The starting design is a nanobody (VHH) modelled against the DUF1488 domain-containing protein from Cupriavidus. All the complexes described here are computed, and the binding outcomes are predictions drawn from them, not measurements.

Target sequence: MPKSFSIHSPQPSDDGEQVYFTIEANGAKSRGHISRSALDELAGGHIGDLGEVFDKHRDQIKEAAHLKWLVNPSLDPIVLSSDDF

Starting nanobody: QVQLVESGGGLVQPGGSLRLSCAASGFTFSKYYMTWVRQAPGKGPEWIAVISNHGNSARTDSTKGRFTISRDNAKNTLYLQMTSLKPEDTALYYCAKIGGYLLRRSAAYRGPGTQVTVSS

The predicted pose of the binder on its target:
Amino acid sequence: MPKSFSIHSPQPSDDGEQVYFTIEANGAKSRGHISRSALDELAGGHIGDLGEVFDKHRDQIKEAAHLKWLVNPSLDPIVLSSDDF
Amino acid sequence: QVQLVESGGGLVQPGGSLRLSCAASGFTFSKYYMTWVRQAPGKGPEWIAVISNHGNSARTDSTKGRFTISRDNAKNTLYLQMTSLKPEDTALYYCAKIGGYLLRRSAAYRGPGTQVTVSS
């Protein structure tokens, strides 16, 4: 039975091409990242602030990461691309 | 243009079975994780199952193993085999690309759904 799943600590990459984040699931930490192209898809166009878009769409990002984790809880990192949205 | 169209719903007695289908077009179906989601009247959406692009799957505990997700990538089709149906399974069932079931924006991300009604 899944107990908890959360994401936090978004960190845009230096090159602006992705946002890293921390996954906590059942008391264990692992890593995730989401591409700029996925964030553009969520925002409906070009964006300037990756962290802001991440926070605005956190529930959708969490949902996609959670579903991939459910299929394979051993994934580390969980990688989200525009194909996931 | 992404399109997802569900079929196979209907009225069924408790204990019955249904097989739902989701026909996909307008994208490369085989590269996407896909989900089944249901929404009962007055309730929020409930994910039922998810399947990876390679066929590995997970399903919600709430259906007690009675529902099985599968896919046929050659036919661009997603399936939900439902057995031992109960009145609480009455809902609109729809398929979605992963990440699309909370959006509720357009058919490009999820289908319009197929109604399942379980009643004596």
């Amino acid at each position: 039975m899944p107990k908890s799943f959360s994401i936090h600590s978004p960190q845009p990459s230096d090159d602006g091409e992705q946002v890293y984040f921390t996954i906590e699931a059942n008391g264990a930490k692992s890593r995730g990242h989401i591409s700029r192209s996925a964030l553009d898809e969520l925002a409906g166009g070009h964006i300037g602030d990756l962290g802001e878009v991440f926070d605005k769409h956190r529930d959708q990002i969490k949902e996609a990461a959670h579903l991939k984790w459910l299929v394979n809880p051993s994934l580390d990192p969980i990688v989200l691309s525009s194909d996931d949205f | 243009q992404v399109q997802l169209v569900e079929s196979g719903g209907g009225l069924v007695q408790p204990g019955g079975s249904l097989r739902l289908s989701c026909a996909a077009s307008g994208f490369t179906f085989s590269k996407y994780y896909m989900t089944w989601v249901r929404q009962a009247p007055g309730k929020g959406p409930e994910w039922i199952a998810v399947i990876s692009n390679h066929g590995n799957s997970a399903r919600t505990d709430s259906t007690k193993g009675r529902f099985t997700i599968s896919r046929d990538n050659a036919k661009n089709t997603l399936y939900l085999q439902m057995t031992s149906l109960k009145p609480e399974d009455t809902a609109l069932y729809y398929c979605a690309k992963i990440g699309g079931y909370l959006l509720r924006r357009s058919a490009a991300y999820r289908g319009p759904g197929t109604q399942v009604t379980v009643s004596s």

Residues are numbered sequentially along each chain, not by an antibody scheme. The binder's Y33, W47, V50 and A58 cover a helical patch formed by target L67, K68, L70 and V71. In CDR1, K31 forms a salt bridge with D83 in the target's terminal loop, and Y32 rests against the same aspartate. In CDR3, I98 spans target A64, L67, K68 and D84, while Y101 and L102 meet target E63 and L103 lies against target Q60.

## Variant 1

What do Y32K and Y101L do to the starting design?

Prediction: Computed binding goes up, and this becomes the best design so far. K32 keeps the tyrosine's contact with target D83 and adds a salt bridge. L101 still lies against target E63 but loses the tyrosine's hydrogen bond. The new charge pair is a plausible source of the gain, although the two edits are not tested separately.

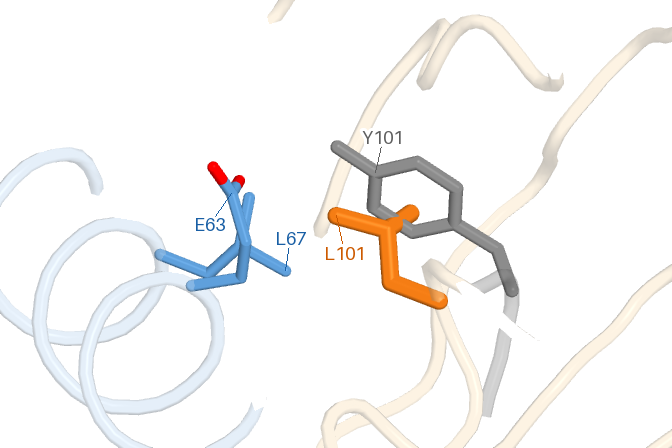
Y101L beside target E63 and L67, with the old side chain in gray, the new one in orange and target residues in blue. The close-ups each come from a single predicted structure, whose polar contacts are dashed; the text goes by what most predictions agree on, which may be fewer bonds.

## Variant 2

With K32 and L101 carried forward, what follows from K32R and L103F?

Prediction: Computed binding stays about level, so neither edit is kept. R32 preserves the salt bridge with target D83 and adds a hydrogen bond to its backbone. F103 rests on target Q60 as the leucine does. Either long, positive side chain seems to suit position 32.

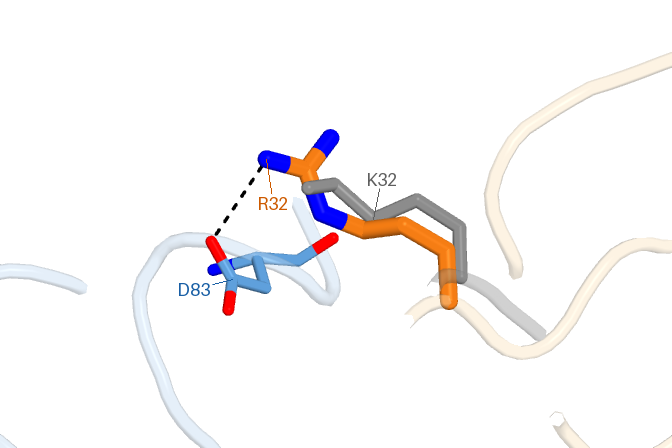
K32R next to target D83.

## Variant 3

How does the best design so far respond to S52Y and I98V?

Prediction: Computed binding goes down sharply. No reliable pose emerges, so the new contacts are unknown. Beforehand, S52 in CDR2 only grazes target V71, while I98 reaches target A64, L67, K68 and D84. Tyrosine may crowd the helix, or the shorter valine may leave a gap.

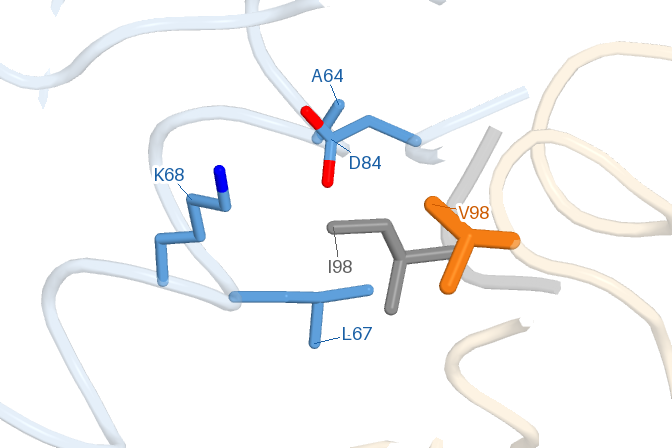
I98V among target A64, L67, K68 and D84.

## Variant 4

What happens when CDR3 takes I98H and G99I?

Prediction: Computed binding hardly changes, and the edits are set aside. H98 only brushes target E63 and L67, while I99 lies against target H66 and L67 in place of the glycine's backbone hydrogen bonds to Q60 and D84. The pose shifts, and binder K32 trades its salt bridge for hydrogen bonds to the backbone of target D83 and F85. Gains and losses appear to cancel.

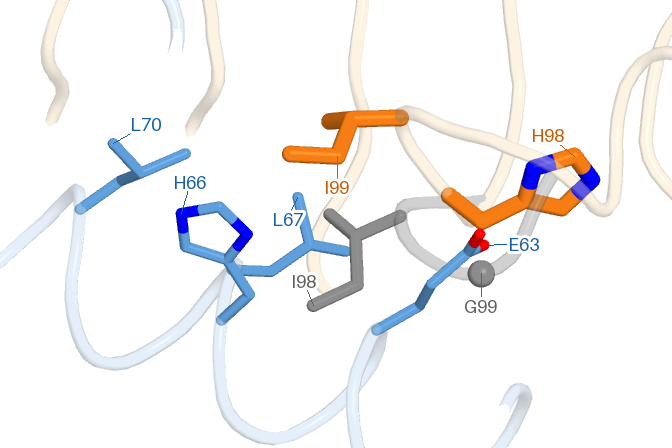
G99I and I98H near target E63, H66, L67 and L70, with the old binder laid onto the new pose.

## Variant 5

What is the effect of S52V and A58V in CDR2?

Prediction: The pair is predicted to impair binding severely, and the binder cannot be placed with confidence. In the best design so far, S52 skims target V71 and A58 sits against target L70. Branched valines may need more room than the helix leaves at one or both positions.

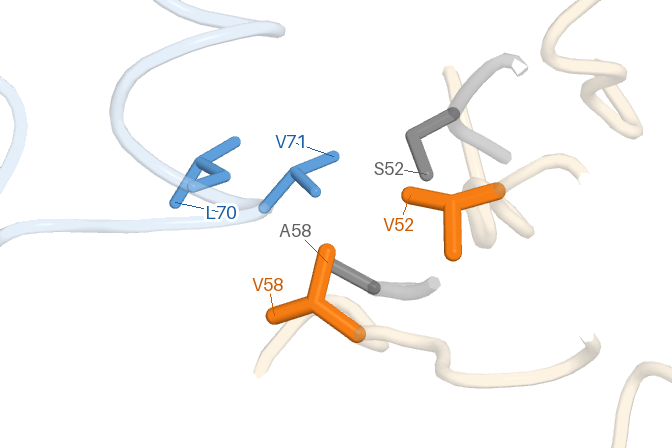
A58V and S52V beside target L70 and V71.

## Variant 6

How does the design fare with K32Y and L102H?

Prediction: Computed binding drops a long way, and the binder adopts a different pose. Y32 loses the salt bridge to target D83 and finds no lasting contact. Position 102 leaves target E63, its histidine merely grazing target K3, S4 and H66. Losing the charge pair may help unseat the binder, though the histidine could also be responsible.

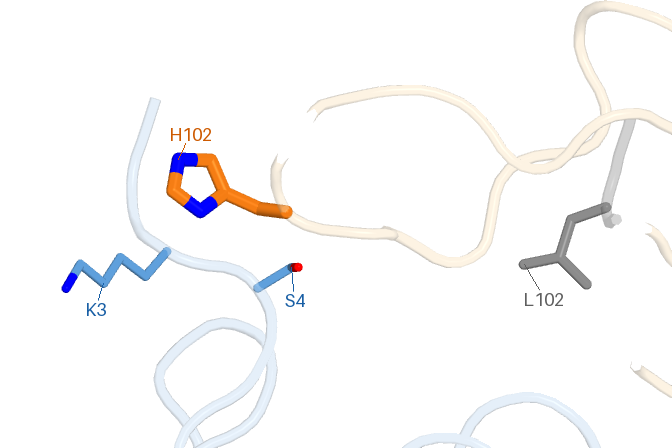
L102H near target K3 and S4, with the old binder superimposed on the new pose.

## Variant 7

What if K32Y is paired with G99T?

Prediction: Computed binding goes down steeply, with no dependable pose to inspect. The edits remove the lysine that pairs with target D83 and the glycine whose backbone bonds to target Q60 and D84. Threonine allows fewer backbone shapes than glycine, but isoleucine is accommodated here in variant 4, so the lost lysine may matter more.

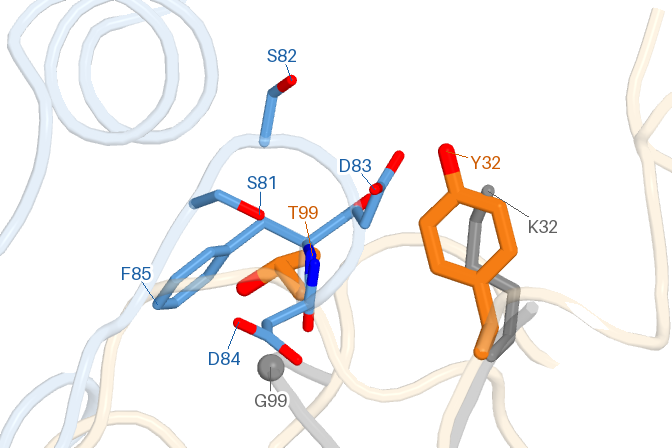
G99T and K32Y by target S81 through F85, with the variant laid onto the earlier design's pose.

## Variant 8

Where do S52R and R105Y take the design?

Prediction: They are predicted to impair binding greatly. R52 makes fuller contact with target V71 than serine does. In CDR3, R105 lightly touches target E41, L42 and Q60, whereas Y105 brushes only Q60, and binder Y109 loses its hydrogen bond to E41. Extra bulk at 52 or the removal of a positive charge near E41 could explain the decline.

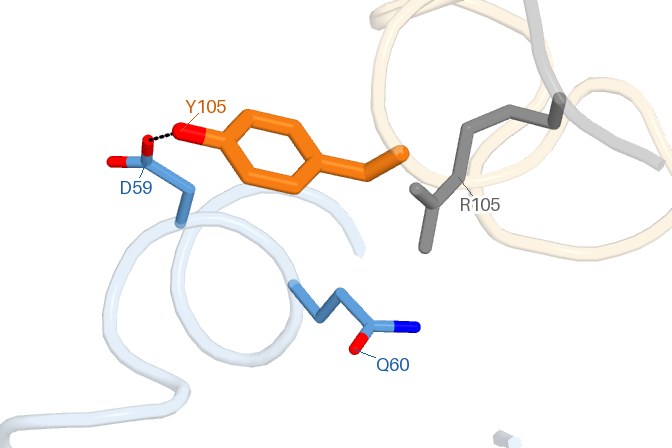
R105Y near target D59 and Q60, with the old binder placed on the new pose.

## Variant 9

What comes of G99S and Y109K in CDR3?

Prediction: Computed binding goes down, leaving variant 1 as the best design so far. S99 touches target F85 but lacks the glycine's backbone hydrogen bonds. Y109 bonds to target E41 and lies against E41 and F85, whereas K109 holds no stable contact. Binder L102 also replaces L103 against target Q60. The missing hydrogen bonds and aromatic contact probably outweigh the additions.

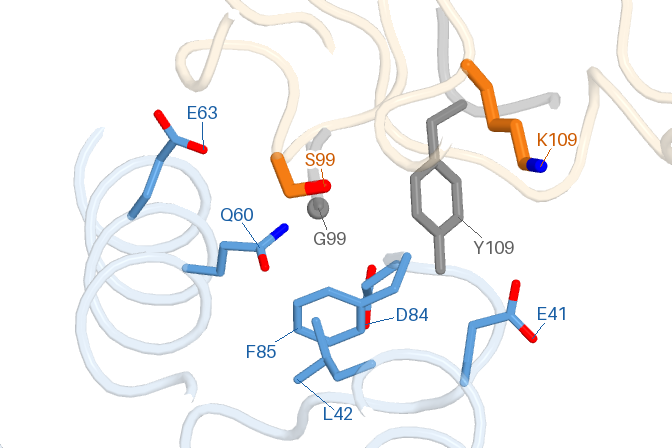
G99S and Y109K with target E41, L42, Q60, E63, D84 and F85.

## Variant 10

How do I98N and L101Y affect the design?

Prediction: Computed binding goes up sharply, making this the best design so far. N98 gives up the isoleucine's helix contacts and hydrogen bonds to the backbone of target D84 and F85. Y101 rests on target Q60 and bonds through its own backbone to target E63.

As the pose shifts, binder K32 gains a hydrogen bond to the backbone of target D83, and binder Y33 and T35 meet target L67. Binder W47 leaves L67, and G99 loses its backbone bonds. An amide can satisfy a loop's exposed backbone groups as isoleucine cannot, which may explain the gain, although both edits arrive together.

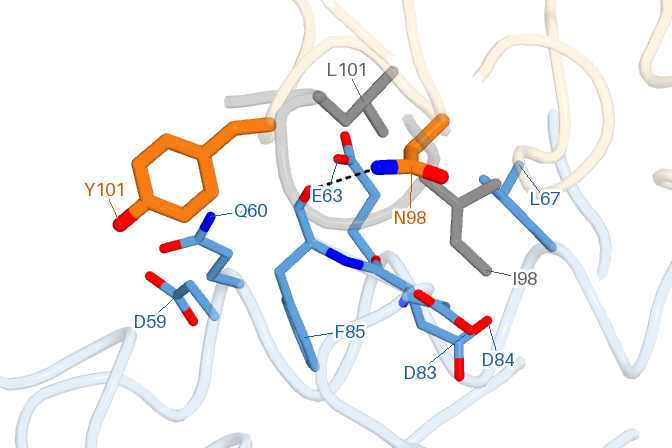
I98N and L101Y with target Q60, E63, L67, D84 and F85 among the residues drawn.

## Variant 11

With K32, N98 and Y101 now in place, what do N98Q and Y101L do?

Prediction: Computed binding is essentially unchanged, so variant 10 stays. Q98 keeps the hydrogen bond to the backbone of target D84 and lies against D84 and F85. L101 retains the bond to target E63, which uses the binder's backbone and needs no tyrosine. Either amide appears to serve at 98.

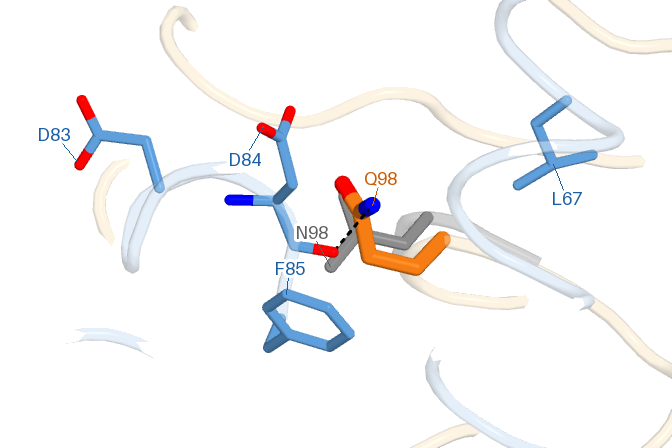
N98Q beside target L67, D83, D84 and F85.

## Variant 12

What results from Y33Q and N98W?

Prediction: Computed binding falls far below that of the best design so far. Y33 covers target L67, K68 and V71, but Q33 reaches only L67. W98 leaves the terminal loop for target L67 and L70 and bonds to the backbone of E63. The pose shifts, and binder K32 loses its bond to the backbone of target D83. The hold on both helix and loop seems to suffer.

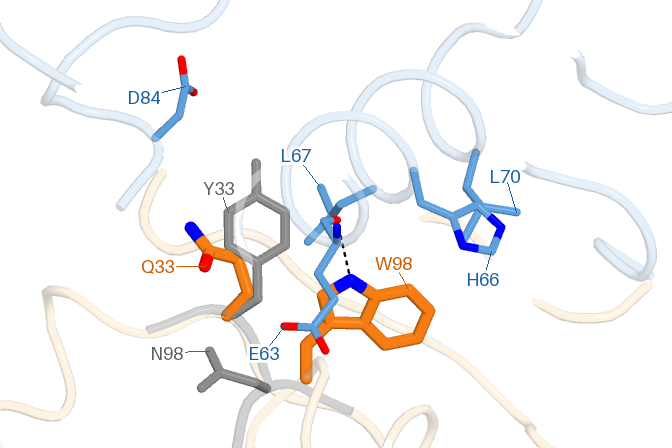
N98W and Y33Q near target E63, H66, L67, L70 and D84, with the old binder laid onto the new pose.

## Variant 13

How does the binder respond to V50E and K97A?

Prediction: These edits are predicted to impair binding heavily, and the pose is left uncertain. V50 in CDR2 sits against target L67 and V71, while K97 in CDR3 only skims target F85. Burying a charged glutamate against hydrophobic side chains is a likely cost, though a role for K97A cannot be excluded.

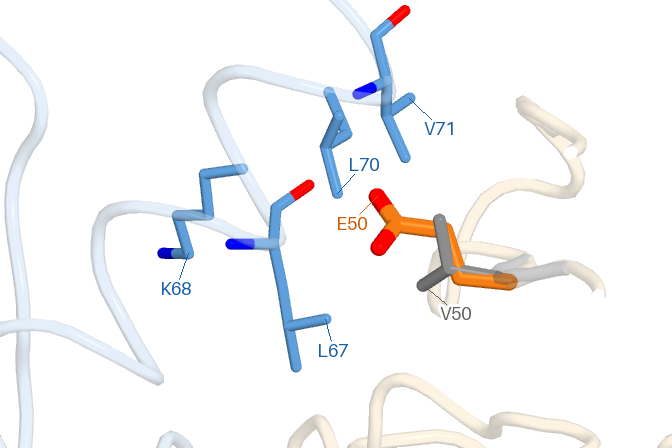
V50E by target L67, K68, L70 and V71, with the variant superimposed on the earlier design's pose.

## Variant 14

What do G99Y and Y101R bring to CDR3?

Prediction: Computed binding goes down by a wide margin. Y99 presses against target E63 and L67, which the glycine scarcely reaches in this pose. R101 makes no persistent contact, giving up both target Q60 and the bond to E63. The added ring may displace its neighbors, or arginine may be a poor substitute for an uncharged side chain at 101.

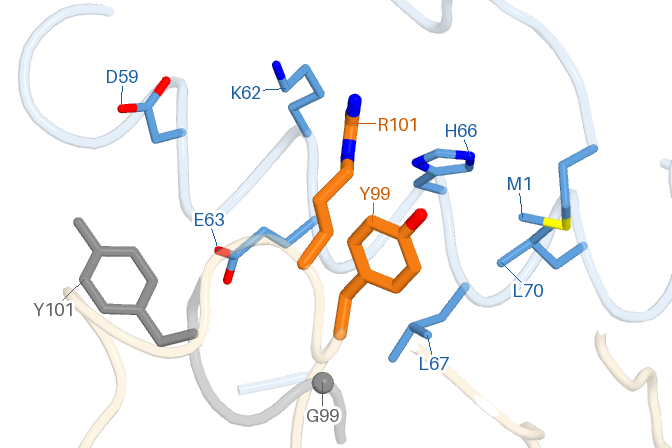
G99Y and Y101R with target residues including D59, K62, E63, H66 and L67.

## Variant 15

What is the outcome of V50L and Y109Q?

Prediction: The pair is predicted to impair binding. L50 adds target L70 to the valine's contacts with L67 and V71, but Q109 loses the hydrogen bond that Y109 now makes to target Q60. Binder T35 also leaves L67, and N98 loses its bond to the backbone of target F85. The wider hydrophobic contact apparently does not repay these losses.

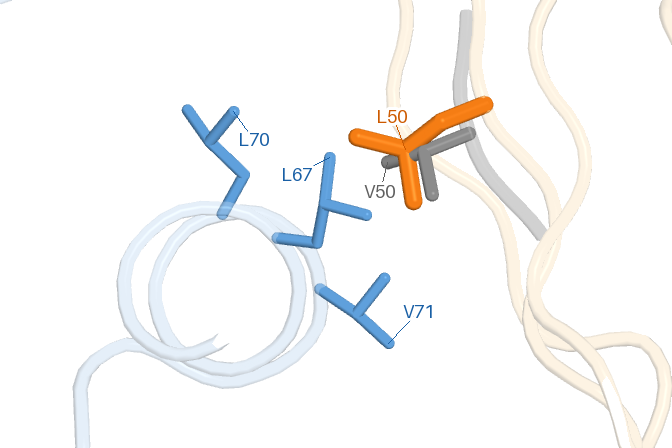
V50L against target L67, L70 and V71.

## Variant 16

How do K32H and N98F play out?

Prediction: Computed binding drops steeply. H32 still touches target D83 but lacks the lysine's hydrogen bonds to the backbone of D83 and F85. In a shifted pose, F98 lies against target A64, L67, K68 and D84, much as the starting isoleucine does, and its ring cannot replace the amide's bonds. Both edits strip hydrogen bonds from the terminal loop, a likely reason for the fall.

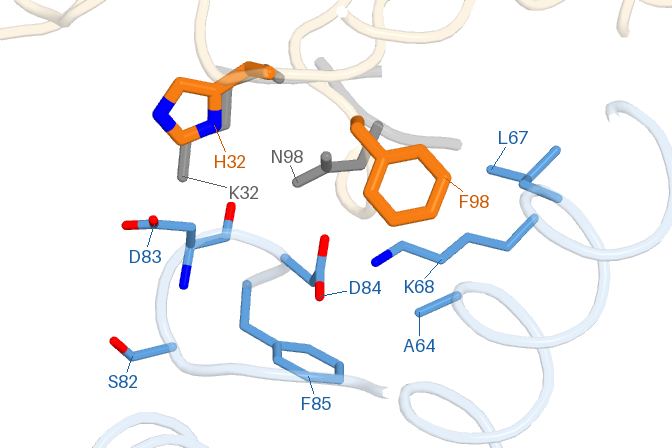
N98F and K32H with target A64, L67, K68 and S82 through F85.

## Variant 17

What happens with Y33N and N98Y?

Prediction: They are predicted to impair binding severely, and no trustworthy pose is found. The edits remove the ring covering target L67, K68 and V71 and the amide bonded to the backbone of D84 and F85. The same two side chains are present in swapped places, which suggests that where each sits matters.

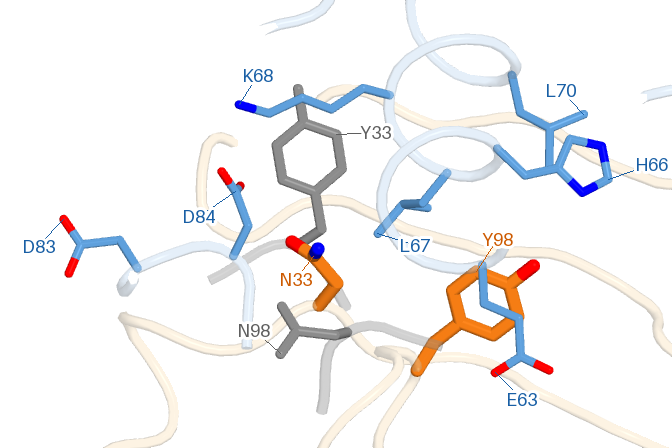
N98Y and Y33N near target residues including L67, K68, D83 and D84, with the variant laid onto the earlier design's pose.

## The resulting design

Variant 10 ranks best overall, with computed binding far above the start and a confidently modelled interface. It differs from the start by Y32K and I98N, since position 101 returns to tyrosine.

Final nanobody: QVQLVESGGGLVQPGGSLRLSCAASGFTFSKKYMTWVRQAPGKGPEWIAVISNHGNSARTDSTKGRFTISRDNAKNTLYLQMTSLKPEDTALYYCAKNGGYLLRRSAAYRGPGTQVTVSS

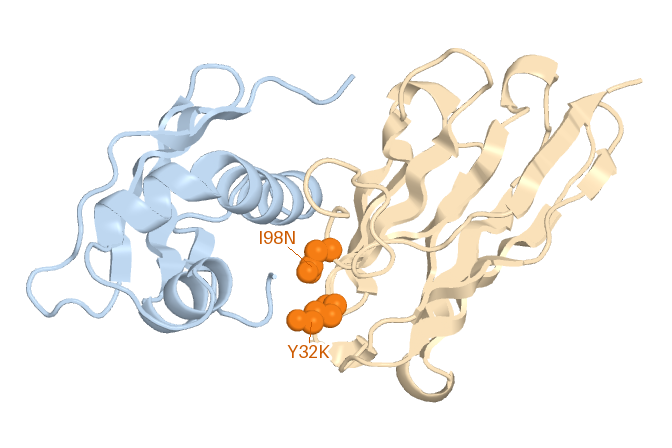
The whole final complex, with the target in pale blue, the binder in pale orange and side chains that differ from the start as orange spheres.

## What this target wants

Because the edits come in pairs, preferences at single positions are inferences. At the target's terminal loop, D83 to F85, the predictions favor polar partners: lysine or arginine at binder position 32, and asparagine or glutamine at 98 to bond with the backbone. Over the target helix from L67 to V71, they favor a largely hydrophobic surface of aromatic Y33 and compact V50, supported by T35, W47 and A58. Near target Q60 and E63, they favor tyrosine or leucine at binder position 101 and tyrosine at 109.

Computed binding goes down in variants that introduce tyrosine or histidine at 32, an amide at 33, glutamate or leucine at 50, larger residues at 52 or 58, phenylalanine, tyrosine or tryptophan at 98, or arginine at 101. Glycine is the safest choice at 99, where only isoleucine, paired with H98, replaces it without a predicted loss.